Mutating a minibinder against a TPM domain-containing protein

The target is a TPM domain-containing protein from Chitinophagaceae, possibly a single domain of it. Its binding site is an exposed strand flanked by helices and loops.

Target sequence: MLNIFTRKPPQFFSVEQQNEIVAAIQQAEKTTSGEIRLYVESRCKYVDAIDRAKEIFEKLQMHQTAQRNGVLVYVAMKDRQTAIFADSGIYNHVEDSYWTNKVKRMIAHFNRNNYAEGIVQVILEIGDTLSHAFPYDAATDKNELPDDIAYGR

Starting 64-residue minibinder: MTITIRREPDGYYLTLRDPETNRAGVFGPPRRLTPEEIARAVETFERYPGYILASYRWNEEAYQ

Predicted complex (target, then binder):
Amino acid sequence: MLNIFTRKPPQFFSVEQQNEIVAAIQQAEKTTSGEIRLYVESRCKYVDAIDRAKEIFEKLQMHQTAQRNGVLVYVAMKDRQTAIFADSGIYNHVEDSYWTNKVKRMIAHFNRNNYAEGIVQVILEIGDTLSHAFPYDAATDKNELPDDIAYGR
Amino acid sequence: MTITIRREPDGYYLTLRDPETNRAGVFGPPRRLTPEEIARAVETFERYPGYILASYRWNEEAYQ
């Protein structure tokens, strides 16, 4: 049955591209207590991608991080929509100009059909942001280390 | 709440910010900036008060 972990290699990404995306998530999560997940589908069944992203954020239970610092990147490939949905713990750590510049760079890759590269870049940049706001702490974050590949389960 | 509008070559970007909490929502680019597009962004921003929101579309010119 459909898994919301976005493991659909023949439809969206080659095996190599999928491995690059997973490696980017793993690398980003090594430096932060935050959690980053990617969900990709063909079409968004809602008018606004943000409504779908919220639904997926809840289905993946991403609000359960101790510091409310989960981030979901959502992409609807054929509807050409993307959304980033970030939990409340992030509010005082980010500026909109930072997000605007990073997302516009991702979209520039999408406009050239370089979807995997754009996704990898934005994930690494979100990871850098989270590493400054929510640094990884081995004393408190040991329970979060294995979840860097759980986004698709 | 403050609303900032930025015109770019690919359309308009709206930034909504709650100065009390520093929460932000970034929306764009709509193909046309209308009062309806602004109202929709405001409604969406207020619907999810516990989250930072960024909603974007990329244009069809990339596929031509």

The binder's fourth strand pairs with the target strand: binder Ile52, Ala54, Tyr56 and the adjoining Trp58 form backbone hydrogen bonds with target Ala86, Ile84, Thr82 and Arg80, respectively. All structures and binding effects here are computed, and none has been tested experimentally. Each mutant is made from and compared with the parent, the best design so far.

Problem 1. Would p.Arg57His be expected to hurt the binder's grip?

Solution. Yes, predicted binding weakens. In the parent, Arg57 on the fourth strand lies against target Gln81 and hydrogen-bonds to it. The shorter histidine may not reach, but the mutant has no reliable modelled position to confirm this.

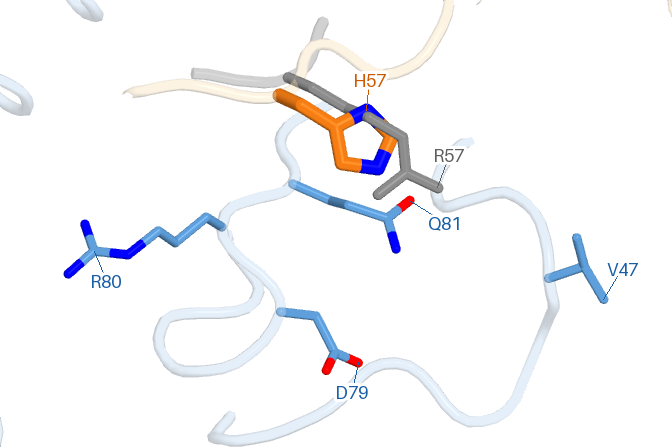
The site of p.Arg57His, with the old side chain gray, the new one orange, and target Val47, Asp79, Arg80 and Gln81 blue. In every panel, a dashed line is a polar contact in that particular model; a bond that most other predictions lack is treated as absent in the text.

Problem 2. Do p.Asn22Pro, p.Ala24Glu and p.Pro35Glu together hurt binding?

Solution. Yes, predicted binding suffers greatly. On the parent's third strand, Asn22 grazes target Tyr91 and Asn92, and Ala24 grazes target Asp96. Pro35, in the binder's helix, has no lasting contact. The mutant cannot be placed with confidence, and this comparison cannot single out a cause.

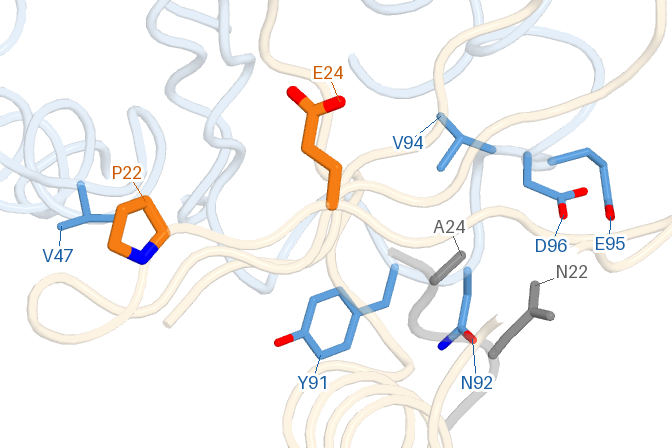
Mutations p.Asn22Pro and p.Ala24Glu, overlaid on the parent's pose near target Tyr91, Asn92 and Asp96.

Problem 3. Is the effect of p.Gly50Phe on predicted affinity positive, negative or null?

Solution. Negative. The backbone of binder Gly50, in the loop before the fourth strand, hydrogen-bonds to target Tyr91. Glycine allows turns that other residues strain to make, so phenylalanine may distort this loop, though no dependable complex emerges to show it.

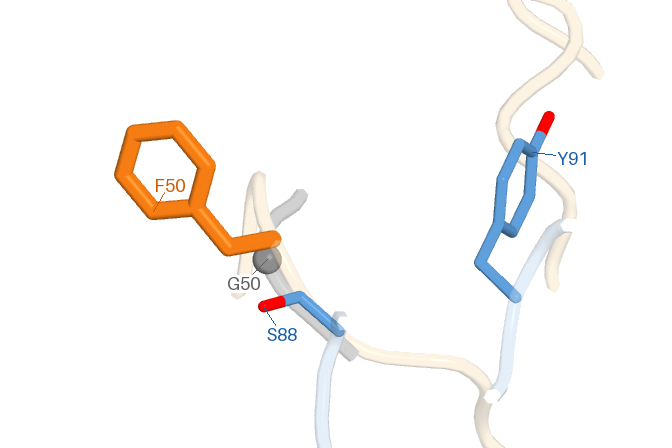
The site of p.Gly50Phe, with target Ser88 and Tyr91.

Problem 4. Is the p.Pro49Met mutant a stronger binder than the parent?

Solution. No, it is predicted to be weaker. Binder Pro49 has no steady target partner and the mutant's placement is uncertain, so contacts do not explain the loss. Proline's rigidity may help shape the same loop.

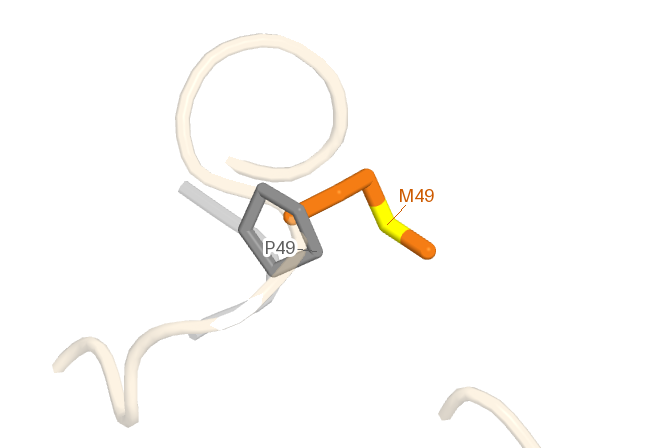
The site of p.Pro49Met, with no target residue near enough to draw.

Problem 5. Would combining p.Tyr51Met, p.Ile52Trp and p.Ala54Asn loosen the binder's grip?

Solution. No, predicted binding holds about steady, and the parent stays. Binder Tyr51 rests against target Phe57, Phe85 and Asp87, while binder Ile52 and Ala54 supply strand pairing. All three replacements only brush the target. These fainter contacts do not explain the even result.

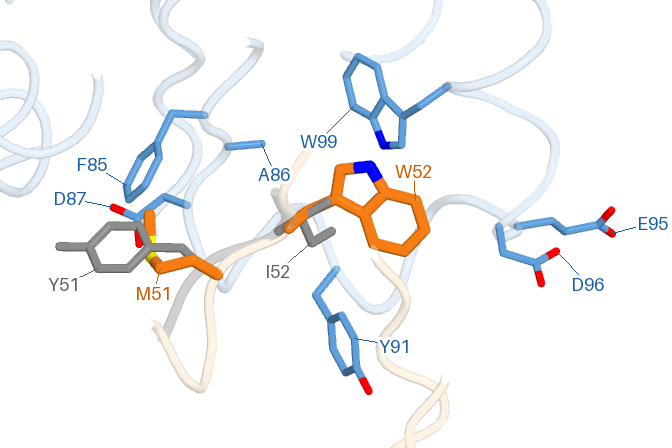
Mutations p.Tyr51Met and p.Ile52Trp, with target Phe85, Ala86, Asp87, Tyr91 and Trp99.

Problem 6. Does p.Asn22Pro alone hurt binding?

Solution. No, it is predicted to help, and this mutant becomes the parent. Where asparagine only skims target Tyr91, binder Pro22 settles against it. Proline's ring suits an aromatic face, which may outweigh two losses: binder Thr15's contact with target Asp96, and binder Glu60's salt bridge with target Arg80.

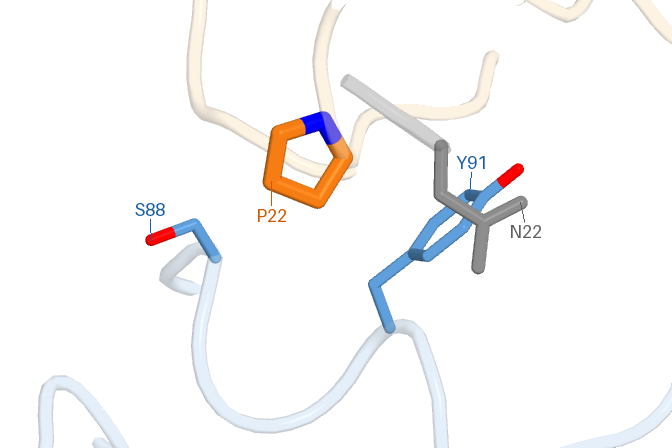
Mutation p.Asn22Pro near target Ser88 and Tyr91, with the old binder overlaid on the new pose.

Problem 7. Is the joint effect of p.Glu8Gln, p.Tyr13Met and p.Tyr56Leu on predicted affinity positive, negative or null?

Solution. Strongly negative. In the parent, all three positions face one target helix. Binder Glu8 forms a salt bridge with its Lys104, binder Tyr13 meets its Thr100 and Lys104, and binder Tyr56 covers its Val103 and Ile107. Removing a charge and two aromatic rings plausibly undoes this patch, but the mutant has no trustworthy pose and the effects cannot be separated.

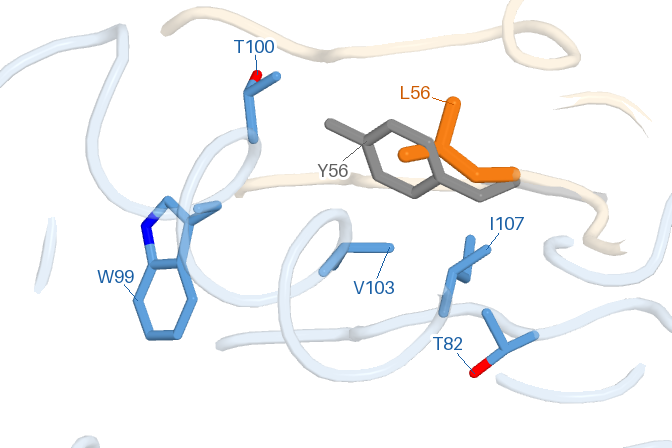
The site of p.Tyr56Leu, with target Thr82, Val103 and Ile107.

Problem 8. Does p.Ala24Glu alone give a stronger binder than the parent?

Solution. No, the prediction is far weaker. In this parent, Ala24 sits against target Tyr91. A longer, charged side chain may not fit that arrangement, although the mutant's own contacts cannot be reliably modelled.

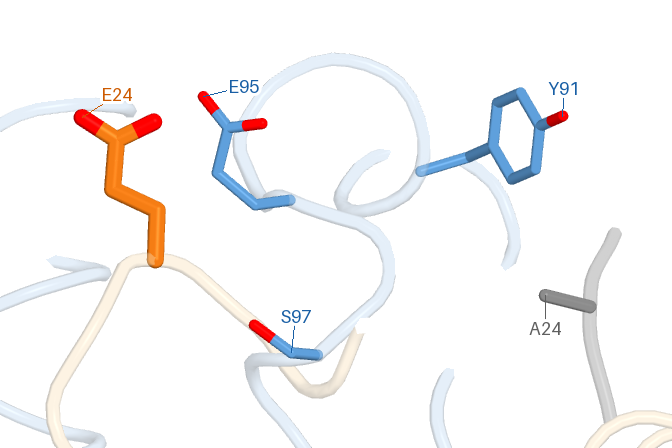
Mutation p.Ala24Glu, overlaid on the parent's pose near target Tyr91, Glu95 and Ser97.

Problem 9. Would p.Arg6Glu, p.Ala24Glu and p.Arg32Glu together hurt the binder's grip?

Solution. No, predicted binding improves, and all three pass into the new parent. On the binder's first strand, Arg6 has no stable contact, whereas Glu6 joins Glu8 in salt-bridging target Lys104. Binder Glu24 trades alanine's contact with target Tyr91 for a hydrogen bond to the Ser97 backbone, despite the like charge of target Asp96 nearby. Binder loop position 32 has no steady partner before or after.

Elsewhere, binder Thr15 gains a hydrogen bond to target Thr100, while binder Gly50 loses one to target Ser88. Since p.Ala24Glu alone fares badly, its effect appears to depend on its companions. The new salt bridge is a plausible reason, but no mutant isolates it.

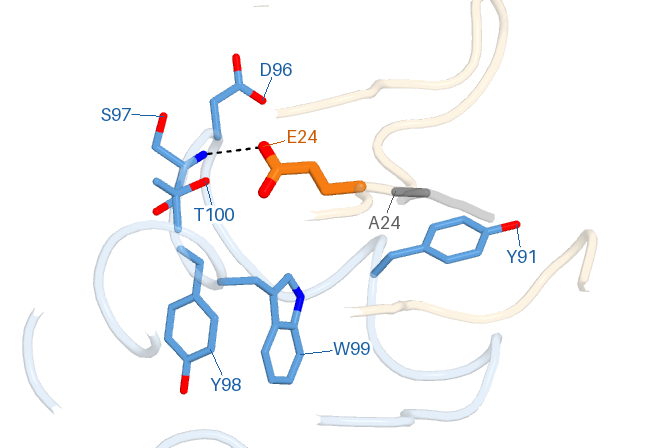
The site of p.Ala24Glu, with target Tyr91, Asp96, Ser97 and Thr100.

Problem 10. Does p.Glu8Tyr hurt binding?

Solution. Yes, modelled binding declines. Tyrosine still touches target Lys104 and hydrogen-bonds to it, but the salt bridge disappears, as does the one from binder Glu6. This suggests that a neutral hydrogen bond is a poor substitute for negative charge beside this lysine.

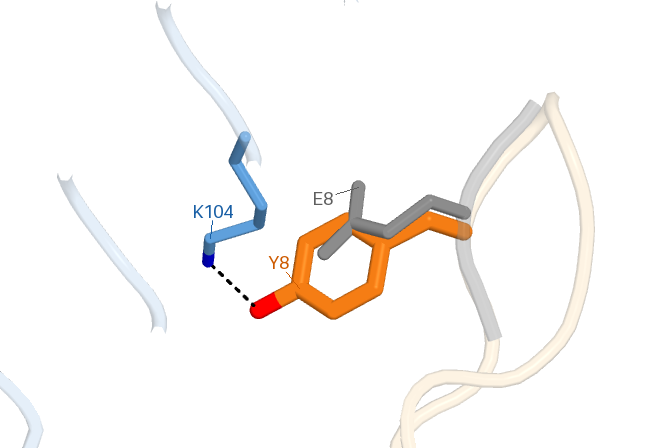
The site of p.Glu8Tyr, with target Lys104.

Problem 11. Is the combined effect of p.Thr21Phe, p.Ile52Val and p.Tyr56Asn on computed affinity positive, negative or null?

Solution. Negative, by a wide margin. Binder loop residue Thr21 touches target Tyr91, while Phe21 finds no steady partner. Binder Val52 keeps target Tyr91 and Trp99 but loses isoleucine's packing against Ala86 and Ile90. Binder Asn56 still meets target Ile107, though with a small polar side chain. Both strand positions retain their backbone bonds, so poorer side-chain packing is a likely cause, with each mutation's share unknown.

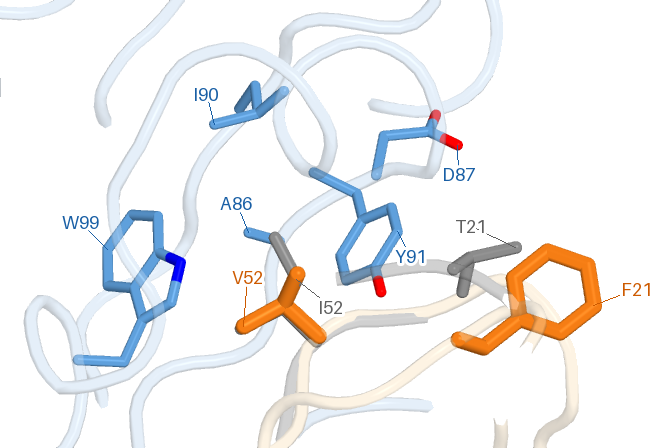
Mutations p.Ile52Val and p.Thr21Phe, with target Ala86, Ile90, Tyr91 and Trp99.

Problem 12. Is the p.Pro22Gln mutant a stronger binder than the parent?

Solution. Yes, it is predicted to be stronger, and it becomes the parent. Binder Pro22 presses on target Tyr91 and Asn92, whereas Gln22 only grazes them and Val94, so the benefit may be indirect. Binder Glu24 loses its bond to the target Ser97 backbone, but escapes the like charge of Asp96 and nestles against Ser97 and Trp99. Binder Asp10 also reaches target Ile107. Removing proline's constraint may let the third strand settle differently.

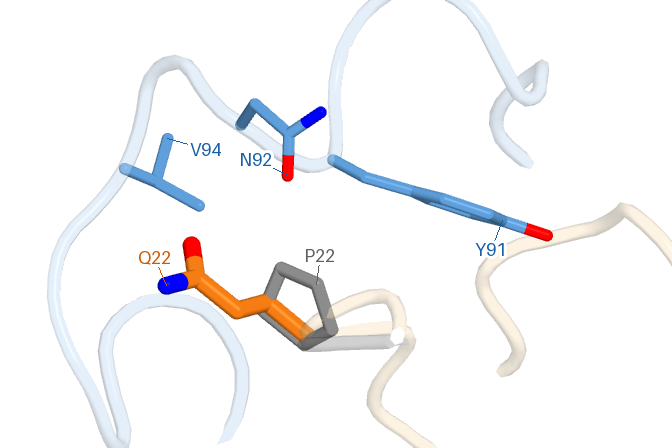
The site of p.Pro22Gln, with target Tyr91, Asn92 and Val94.

Problem 13. Would p.Ala54Gln weaken the binder's hold?

Solution. Yes, predicted binding falls sharply. Binder Ala54 both pairs with and lies against target Ile84. Glutamine keeps these contacts and reaches target Trp99, but binder Glu24 loses its packing there and binder Asp10 leaves target Ile107. The extra bulk may displace neighbouring contacts.

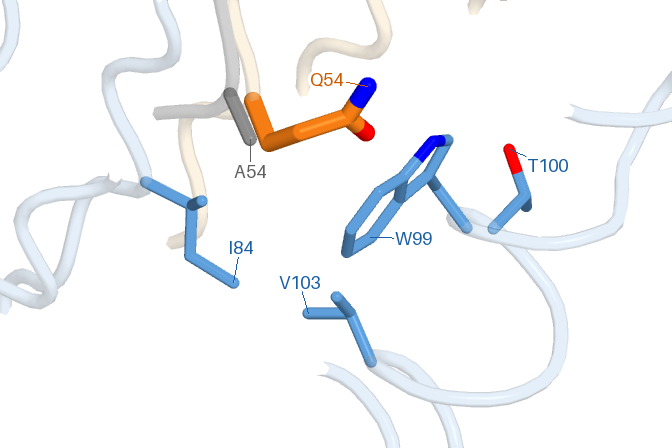
The site of p.Ala54Gln, with target Ile84, Trp99, Thr100 and Val103.

Problem 14. Does p.Glu24Pro hurt binding?

Solution. Yes, the predicted loss is large. Binder Glu24 lies against target Ser97 and Trp99 and hydrogen-bonds to both the backbone and side chain of Thr100. Proline touches target Tyr91 and Trp99, but its side chain cannot make those bonds, which probably contributes. It may also disturb the binder's strand.

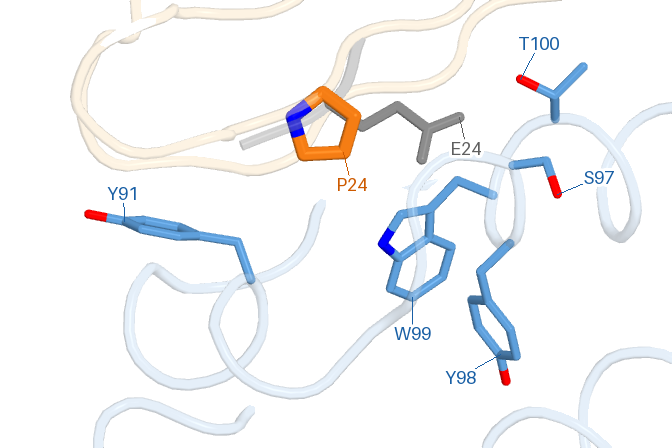
The site of p.Glu24Pro, with target Tyr91, Ser97, Trp99 and Thr100.

Problem 15. Is the effect of p.Glu60Asp on predicted affinity positive, negative or null?

Solution. Strongly negative. Binder loop residue Glu60 scarcely reaches target Arg80, while Asp60 forms a salt bridge with it, so the local contact does not explain the result. Farther away, binder Glu24 loses its hydrogen bonds to target Thr100, and binder Asp10 leaves target Ile107. The new bridge may come with a costly shift of the binder.

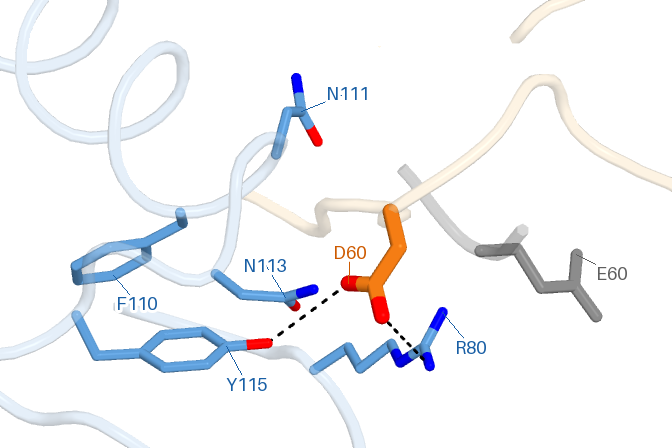
Mutation p.Glu60Asp near target Arg80, Phe110 and Tyr115, with the old binder overlaid on the new pose.

Problem 16. Does the p.Ala54Met mutant bind more strongly than the parent?

Solution. No, its modelled binding is far weaker. Methionine keeps alanine's contacts with target Ile84 and adds Trp99 and Val103. However, binder Glu24 again loses its bonds to target Thr100, and binder Asp10 loses target Ile107. Because a nonpolar residue fares like glutamine, size seems more important here than polarity.

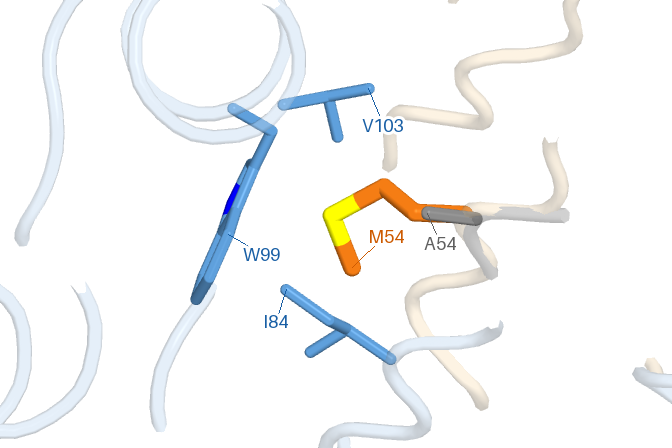
The site of p.Ala54Met, with target Ile84, Trp99 and Val103.

Problem 17. Would p.Ala54Phe hurt the binder's grip?

Solution. Yes, it is expected to weaken it greatly. The ring extends beyond alanine's partner, target Ile84, to Thr82, Ala83, Val103 and Ile107. Meanwhile, binder Asp10 loses target Ile107, and binder Glu24 loses its packing with target Ser97 and its bond to the Thr100 backbone. A large residue here seems to gain contacts at its neighbours' expense.

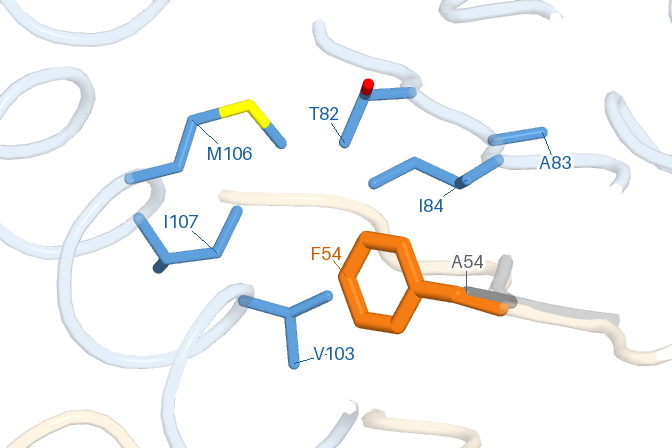
The site of p.Ala54Phe, with target Thr82, Ile84, Val103 and Ile107.

The best design is the mutant from Problem 12. Relative to the start it carries p.Arg6Glu, p.Asn22Gln, p.Ala24Glu and p.Arg32Glu, and it is predicted to bind far better, with a confidently modelled interface.

Final sequence: MTITIEREPDGYYLTLRDPETQREGVFGPPRELTPEEIARAVETFERYPGYILASYRWNEEAYQ

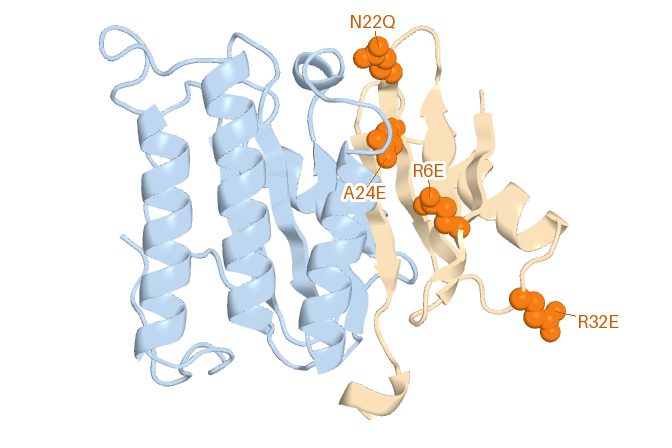
The final complex, with the target pale blue, the binder pale orange, and side chains that differ from the start as orange spheres.

The predictions favor a binder that pairs with the target strand through positions 52, 54, 56 and 58 and covers the nonpolar surface around it. Binder Ile52 meets target Ile90, Tyr91 and Trp99, and binder Tyr56 meets target Val103 and Ile107, although neither is mutated alone. Binder Tyr48 and Leu53 cover target Ile50 and Phe85, and binder Trp58 lies among target Val75, Phe110 and Tyr115; their importance is inferred from structure only. Single mutants support keeping binder Pro49, Gly50, Arg57 and a small Ala54.

Along the target helix, the predictions favor acidic binder residues at 6 and 8 beside target Lys104. They also favor binder Glu24 bonded to target Thr100, in the company of binder Glu6 and Glu32, and in that setting glutamine over proline at 22. They disfavor proline at 24, aspartate at 60 and bulky residues at 54, where asparagine appears tolerated only within a triple mutant of the starting design. On this target, a new local contact seems a poor trade when it unseats those already made along the helix.